Reading a minibinder's interface with an NAD-binding protein

The target, an NAD-binding protein from Micrococcales: MPGFGGVDGASAGTLSIMLGGADADAALAAQILSPCGTAVHLGPLGAGEVAKACNQLVVAATIVALGEATELATRSGLDLDALWLLLAGGYAGSNLLSSRKDRLVAGDDSPSGAAAYMVKDLGFAADVAASTHTTTALLPALRTVFDEILTAGLGDRDISVTRRLTARRHPTPATPGADYAENGIPDRP

The starting binder, 66 residues long: VPLDLSAEEIKRLVEEDPERYLDDDDDDDVDIQVEFPDDDPDDDEEEEEVARELRAILRAARAELR

In silico complex, binder last:
């Protein structure tokens, strides 16, 4: 079913459909859309888009943390495969970790377009935060990270590019554990 | 009021005239977002396209009820 989204869930009628609107309007929409999946009425008009924004906030926070943790672990000499196996079984585990751990370990941020898409989603989340007077600490920092990705020309990369961004801010020397030169310029042999 | 058209008939109406139903008019009484079962961020572009198609289906169905 490539012409209608091209994903098994869309083709099989197994989508989760998030609706916002008045009760009667959402009930009619749920009836009309029932062949495509299960509809959930989340609240007033706009609730579905807000739910997406909340999801993207958590996804952005998670992939930035995973990118930073991967680089931290690499520079600390940890076995990354063992680390992610351990973390996958605990509170740091997530579907996102399971999906991205091999890319993070390999430093593979080959193109998917997902990083640029996050800029738009976090912008909408910021608009929602402003309109609801929700003061957020993490959202501004996440927006800065993804703006840096965009400015660096990495917007077409996979969101695992947060590891490369972390590494670029302070490049490592070629020898593990080596100190930088006193003037802050890496001593590349 | 009961819906007289099947979802397949409504989808066909949208496919025959996408400019009538697929424009980004935000007059709709309902907003729609979708989530695929695996919730993979690589799916975000496809999820937005599917949501747009569902909005068009709903718009077409409401127009046929008038």
């Amino acid at each position: 079913m490539p012409g209608f989204g091209g994903v098994d869930g869309a083709s099989a009628g197994t989508l989760s459909i998030m609706l916002g609107g008045a009760d009667a309007d959402a009930a009619l929409a749920a009836q009309i859309l029932s062949p495509c999946g299960t509809a959930v009425h989340l609240g007033p008009l706009g609730a579905g888009e807000v739910a997406k924004a909340c999801n993207q906030l958590v996804v952005a926070a998670t992939i930035v943390a995973l990118g930073e943790a991967t680089e931290l672990a690499t520079r600390s000499g940890l076995d990354l495969d063992a680390l992610w196996l351990l973390l996958a079984g605990g509170y740091a585990g997530s579907n996102l970790l399971s999906s991205r751990k091999d890319r993070l370990v390999a430093g593979d941020d080959s193109p998917s377009g997902a990083a640029a898409y996050m800029v738009k989603d976090l912008g909408f989340a910021a608009d929602v935060a402003a309109s609801t007077h929700t003061t957020t600490a993490l959202l501004p920092a996440l927006r800065t990270v993804f703006d840096e990705i965009l400015t660096a020309g990495l917007g077409d990369r996979d969101i695992s590019v947060t590891r490369r961004l972390t590494a670029r801010r302070h490049p490592t020397p070629a020898t593990p554990g080596a100190d930088y030169a006193e003037n802050g310029i890496p001593d590349r042999p | 009021v009961p819906l007289d058209l099947s979802a397949e008939e409504i989808k066909r109406l949208v496919e025959e005239d996408p400019e009538r139903y697929l424009d980004d008019d935000d007059d709709d009484d309902v907003d729609i977002q979708v989530e695929f079962p695996d919730d993979d961020p690589d799916d975000d572009e496809e999820e937005e396209e599917v949501a747009r198609e569902l909005r068009a289906i709903l718009r077409a169905a409401r127009a046929e009820l008038r």

In the starting model, the binder's strand pairs with the target strand running from L15 to G20. The binder's two helices reach target F4 and a helical surface bearing A29, I32, L33 and P35. An acidic stretch, from the loop after the binder's strand into its second helix, lies near target K52, R100, Y117 and D121.

All structures and binding effects here are computed, and only experiments could confirm them. Each mutant is compared with the parent, the best design so far, and every change names a binder residue.

How does L3I + A7V + E53T look for binding? Unremarkable, with predicted binding about unchanged. In the parent, binder L3 rests on target I32, binder A7 on target P35 and binder E53 on target F4. The new isoleucine has no lasting contact, and the valine and threonine only graze the target. These outlying contacts may matter little, or a new hydrogen bond from binder D42 to the backbone of target A114 may offset them.

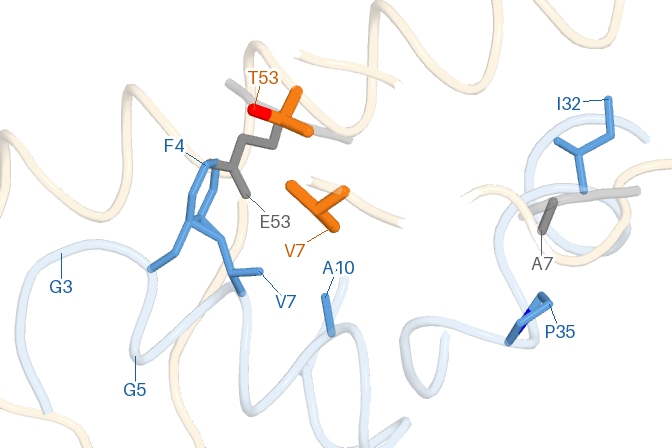
E53T and A7V near target F4, V7, A10 and P35, with old side chains gray, new ones orange and target residues blue. In every panel, a dashed line is a polar contact in that particular model; the text follows the consensus of the predictions, so the two can differ.

If we introduce D29E + F36Y, should we expect the binder to improve? No, expect no meaningful difference. Both changes are conservative and fall in loops. Glutamate at binder position 29 still lies against the like-charged target D25, and tyrosine at 36 sits on target L15 just as phenylalanine does.

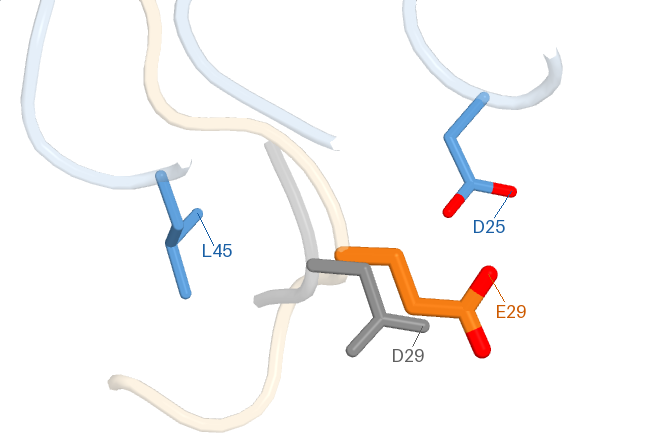
D29E with target D25 and L45.

Is the D42F mutant predicted to bind more tightly than the parent? No, about as tightly. In the loop after the strand, binder D42 forms a salt bridge with target R100 and a hydrogen bond with target S112, but is also near the acidic target D158. Phenylalanine gives up all of this and only brushes target Q56, while binder D40 picks up a hydrogen bond to S112. Losses and gains may roughly cancel.

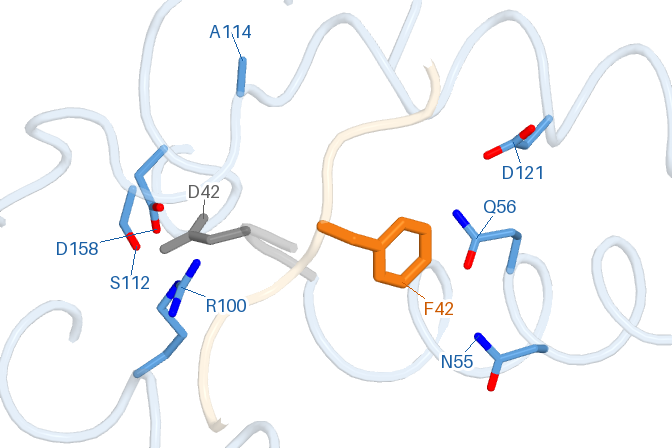
D42F with target Q56, R100, S112 and D158.

What is the call on I10L: keep, cut or indifferent? Keep; predicted binding improves. Binder I10, in the first helix, has no consistent contact with the target, and leucine just reaches target I32. Elsewhere, binder P41 loses touch with target V59. Leucine generally suits a helix better than isoleucine, which may help, but the contacts alone do not explain the gain. This mutant becomes the parent.

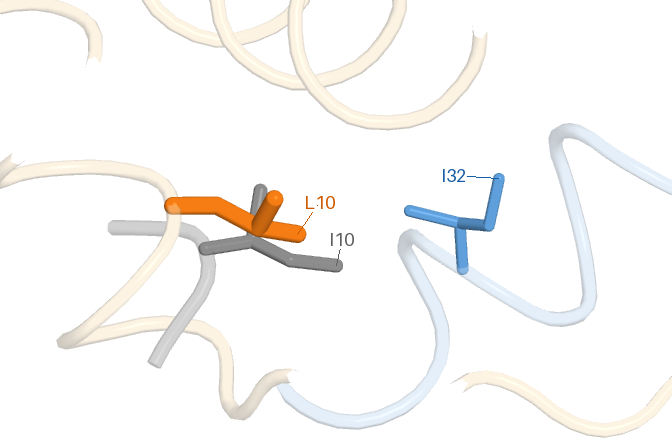
I10L with target I32.

How does Q33G alter the way the binder recognises the target? Predicted recognition worsens. Binder Q33, in the strand, pairs its backbone with target M18 and lays its side chain against target M18, G48, E49 and K52. Glycine keeps only the backbone pairing. The lost packing is a likely cause, and glycine's flexibility may also unsettle the strand.

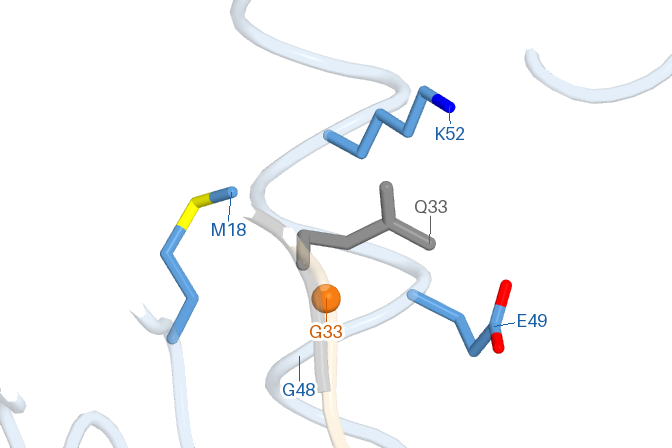
Q33G with target M18, G48, E49 and K52.

Say we engineer L3I + V30Y + Q33S into the binder: gain, loss or no real difference? A predicted loss. Serine at 33 keeps its hold on target M18 and hydrogen-bonds to the backbone of target G48, but no longer packs against target E49 or K52. Binder V30 nestles against target L19, D25 and A29, whereas tyrosine only skims target G20 and L45. Isoleucine at 3 keeps target I32 and adds L28. Shortening Q33 again coincides with a decline, though V30Y could also be responsible.

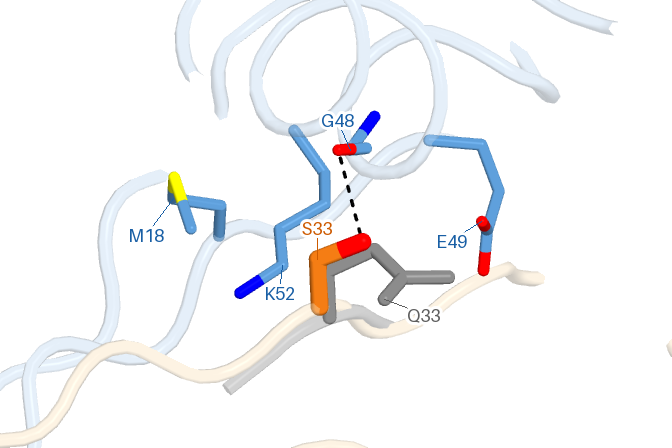
Q33S with target M18, G48, E49 and K52.

How does L3K + D42F + L58M look for binding? Promising: predicted binding improves. Phenylalanine at 42 again gives up the polar bonds to target R100 and S112, but this time settles on the nonpolar target M118 and I159. Methionine at 58, in the second helix, keeps leucine's contacts with target A29, I32 and L33 and extends to L28. Lysine at 3 lets go of target I32, which binder L10 now packs against.

Better nonpolar packing is a plausible explanation. However, D42F alone made no difference in the earlier parent, and no single change can take the credit. All three are carried into the new parent.

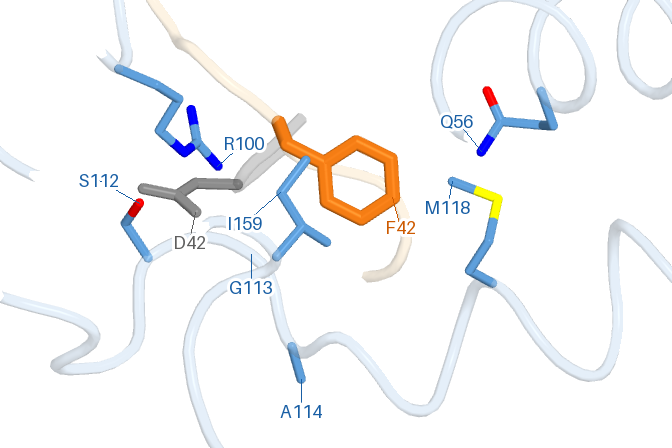
D42F with target R100, S112, M118 and I159.

If we introduce E15F + V34Y + E53Q, should we expect the binder to improve? No, expect a steep decline. In the parent, binder E15 and E53 both lie against target F4, and E53 also hydrogen-bonds to the backbone of target V7. Binder V34 lightly touches the target's strand and K52. The mutant cannot be placed reliably on the target, so its contacts are unknown. A bulky tyrosine might crowd the paired strands, but that is conjecture.

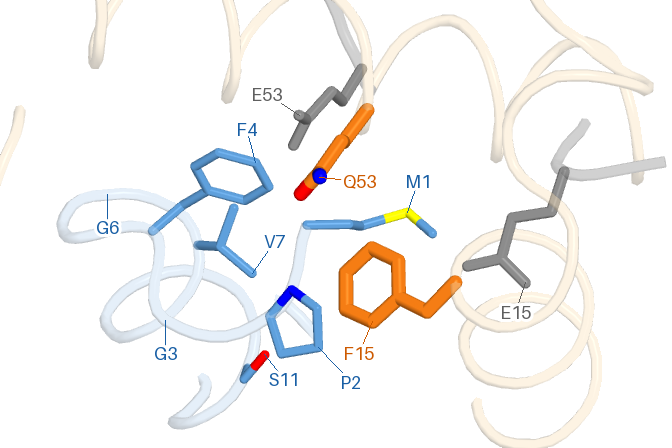
E53Q and E15F with target G3, F4 and V7.

Is the K11M mutant predicted to bind more tightly than the parent? No, about as tightly. Binder K11, in the first helix, leans on target F4 and forms a salt bridge with target D8. Methionine keeps neither contact, and binder V14 also slips off F4. That salt bridge appears dispensable, perhaps because an exposed ion pair gains little over being surrounded by water.

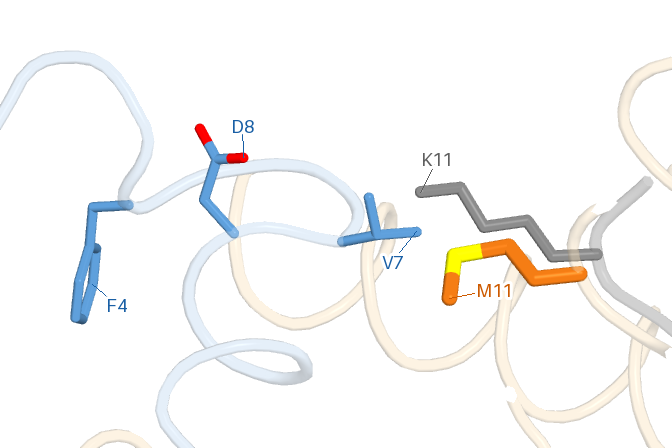
K11M with target F4, V7 and D8.

What is the call on K11W + D31I + E35L: keep, cut or indifferent? Cut; predicted binding worsens sharply. Binder D31, in the strand, hydrogen-bonds to the backbone of target G20, G46, G48 and E49. Isoleucine keeps the strand pairing with G20 and touches target L45, but its side chain cannot make hydrogen bonds. Tryptophan at 11 stays on target F4 without the bridge to D8, and leucine at 35 adds packing on target M18, K52 and N55.

Since K11M lost the same bridge harmlessly, D31I is the leading suspect, though it is not tested alone. A small carboxylate is well suited to the backbone NH groups where a helix begins, as one does around target G48.

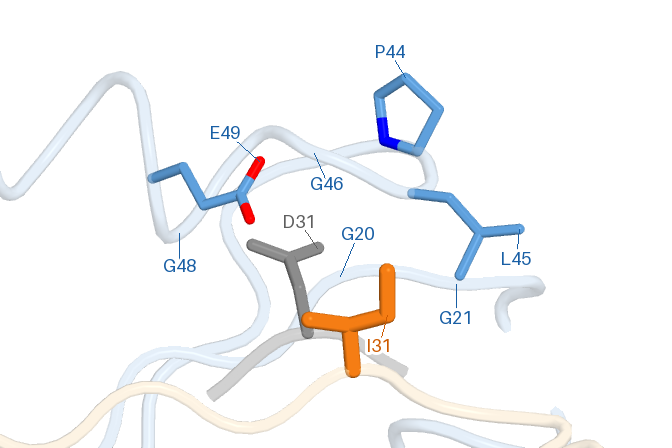
D31I with target G20, L45, G46, G48 and E49.

How does D28P + E35Q + F42Y alter the way the binder recognises the target? Predicted recognition is about unchanged. Binder position 28, in a loop, only grazes target L45 with either residue. Glutamine at 35 keeps the backbone pairing with target S16 and adds a hydrogen bond to target N55. Tyrosine at 42 leaves target M118 and I159 and just brushes S112. Either the new bond compensates, or the phenylalanine's packing is not essential.

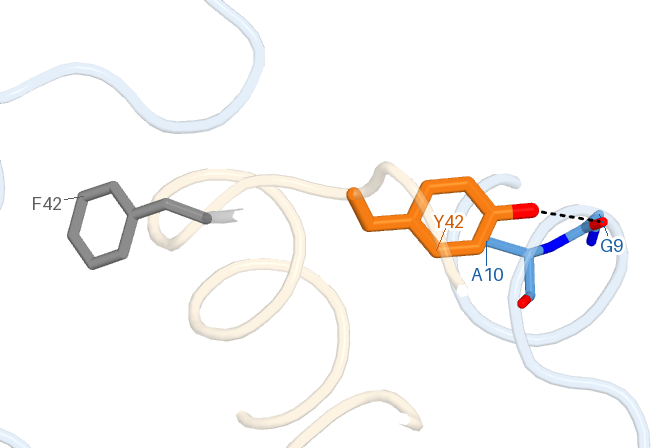
F42Y with target G9 and A10, with the old binder laid onto the new pose.

Say we engineer A7L + E53R into the binder: gain, loss or no real difference? No real difference is predicted. Binder A7, in the first helix, scarcely reaches target I32 and P35, while the longer leucine packs against target P35 and C36. Arginine at 53 stays on target F4 but loses glutamate's contacts with target G3 and V7, including the hydrogen bond. A gain at one position could be masking a loss at the other.

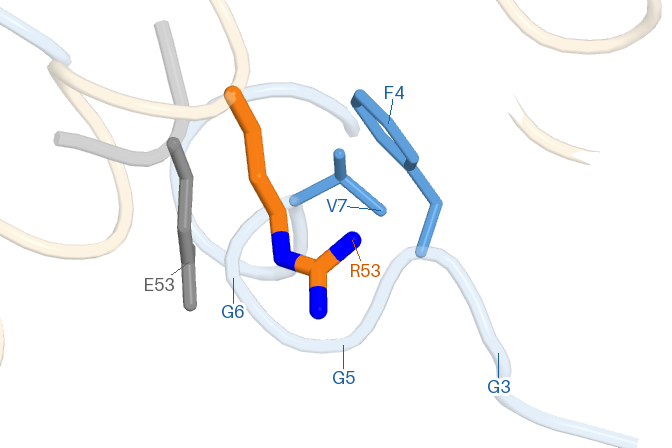
E53R with target G3, F4 and V7.

How does E49D + L54F look for binding? Unremarkable, with predicted binding about unchanged. Both changes are in the second helix. Aspartate at 49 touches target F4, where glutamate has no regular partner. Phenylalanine at 54 keeps leucine's contacts with target I17 and L33 and adds G6, L15 and C36. Meanwhile, binder V14 and E15 come away from target F4. The ring seems to fit, but its wider reach brings this mutant no net benefit.

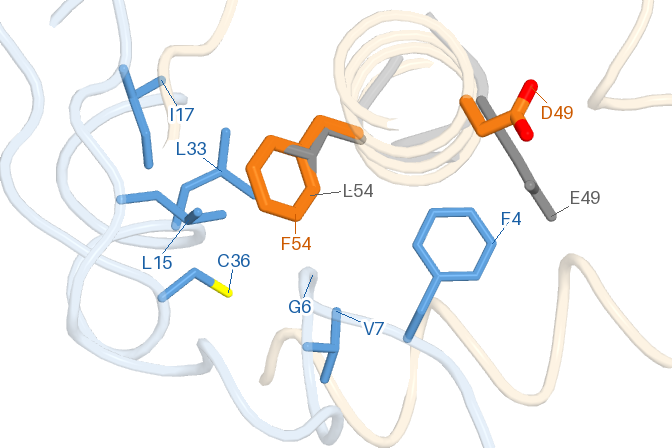
L54F and E49D with target F4, L15, I17, L33 and C36.

If we introduce A7L + D44Q, should we expect the binder to improve? Yes, improvement is expected. Leucine at 7 again packs against target P35 and C36. Binder D44, in the second helix, forms a salt bridge with target K52 but sits near the like-charged target D121. Neutral glutamine gives up the bridge, stays on target Y117, and hydrogen-bonds to D121 and the backbone of target M118. Binder D38 also gains a hydrogen bond to target N95.

Turning a repulsion into a hydrogen bond is a plausible source of the gain, although neither change is tested alone. Both pass into the new parent.

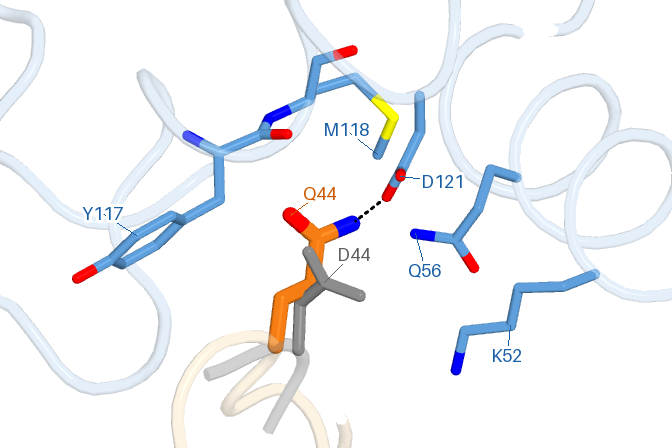
D44Q with target K52, Y117, M118 and D121.

Is the I32V mutant predicted to bind more tightly than the parent? No, about as tightly. Binder I32, in the strand, rests on target L19, and valine does the same. Both side chains are nonpolar and branch close to the backbone, a shape that suits strands, so the extra carbon seems unnecessary.

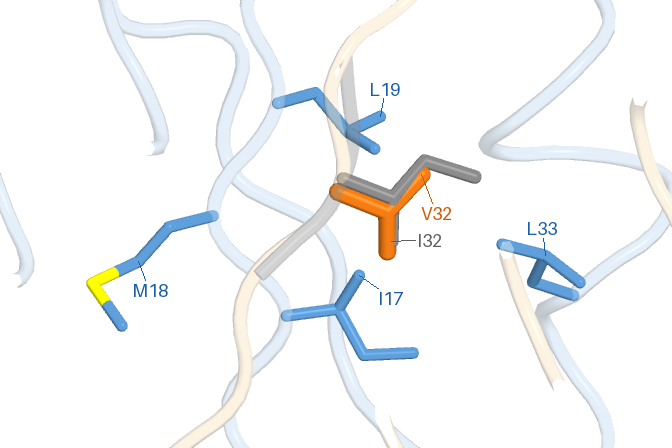
I32V with target I17, M18, L19 and L33.

What is the call on L5V + D29A: keep, cut or indifferent? Indifferent; predicted binding is flat. Binder position 5, in a loop, only skims target I32 with either residue. Alanine at 29 stays against target D25 and removes the like-charge pairing, while binder Q44 loses its hydrogen bond to target M118. The repulsion in this loop may have cost little to begin with.

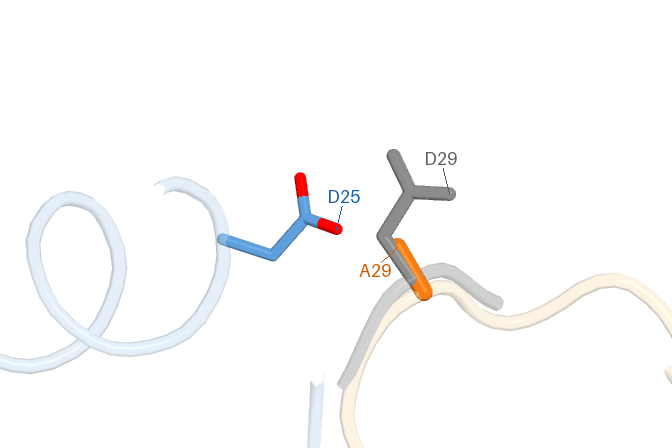
D29A with target D25.

How does D29P alter the way the binder recognises the target? Predicted recognition is about unchanged. Proline also removes the charge while staying against target D25, and neighbouring binder V30 shifts from target D25 to L19. With glutamate, alanine and proline all tolerated, position 29 appears to be undemanding.

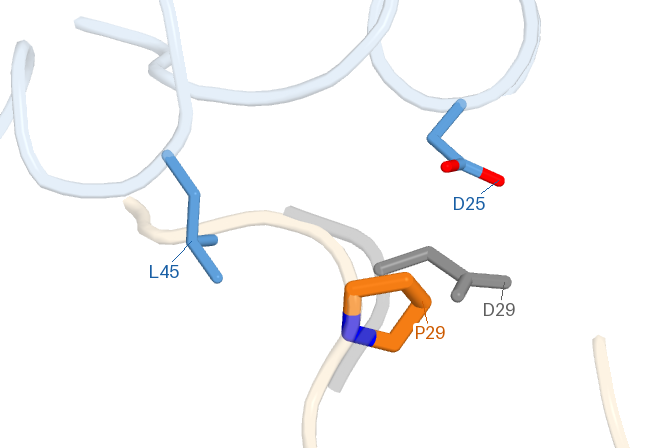
D29P with target D25 and L45.

Say we engineer E15D + D29A + R55Q into the binder: gain, loss or no real difference? No real difference is predicted. The shorter aspartate at 15 only grazes target F4, against which glutamate packs. Alanine at 29 again touches target D25. Glutamine at 55, in the second helix, loses the arginine's salt bridge to target E49, while binder E48 gains one to target K120 but nears the like-charged D121. These exchanges may balance out.

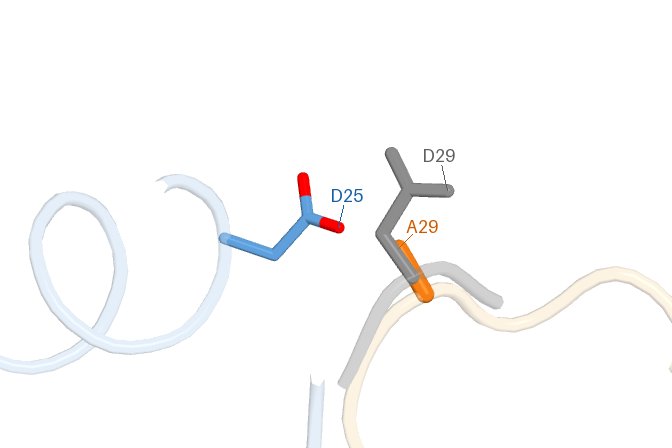
D29A with target D25.

The best design overall carries L3K + A7L + I10L + D42F + D44Q + L58M. It is predicted to bind far better than the starting binder, and its interface is modelled with confidence.

Its sequence is: VPKDLSLEELKRLVEEDPERYLDDDDDDDVDIQVEFPDDDPFDQEEEEEVARELRAIMRAARAELR

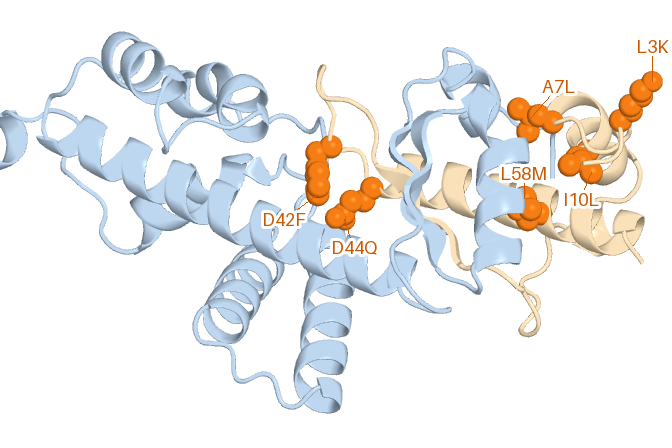
The final complex, with the target pale blue, the binder pale orange and the side chains that differ from the start shown as orange spheres.

For this target, the predictions favor a binder strand paired with target S16, M18 and G20. Along it, they favor aspartate at binder position 31 to meet the backbone of target G46, G48 and E49, a branched nonpolar residue at 32 against target L19, and glutamine at 33, long enough to reach target E49 and K52.

On the helices, they favor nonpolar side chains: leucine at binder positions 7 and 10 against target P35, C36 and I32, leucine or phenylalanine at 54 against target I17 and L33, and methionine at 58 across target L28 to L33. Phenylalanine at 42 near target I159 and a neutral amide at 44 beside target D121 complete the design. Of these choices, only leucine at 10 is shown to improve the prediction by itself.

The predictions argue against shrinking binder Q33. Less certainly, because these changes come in groups, they warn against a nonpolar residue at 31 and tyrosine at 30 or 34. Removing the charge at 29 offers no predicted benefit, and the salt bridge from 11 can be lost with little predicted cost.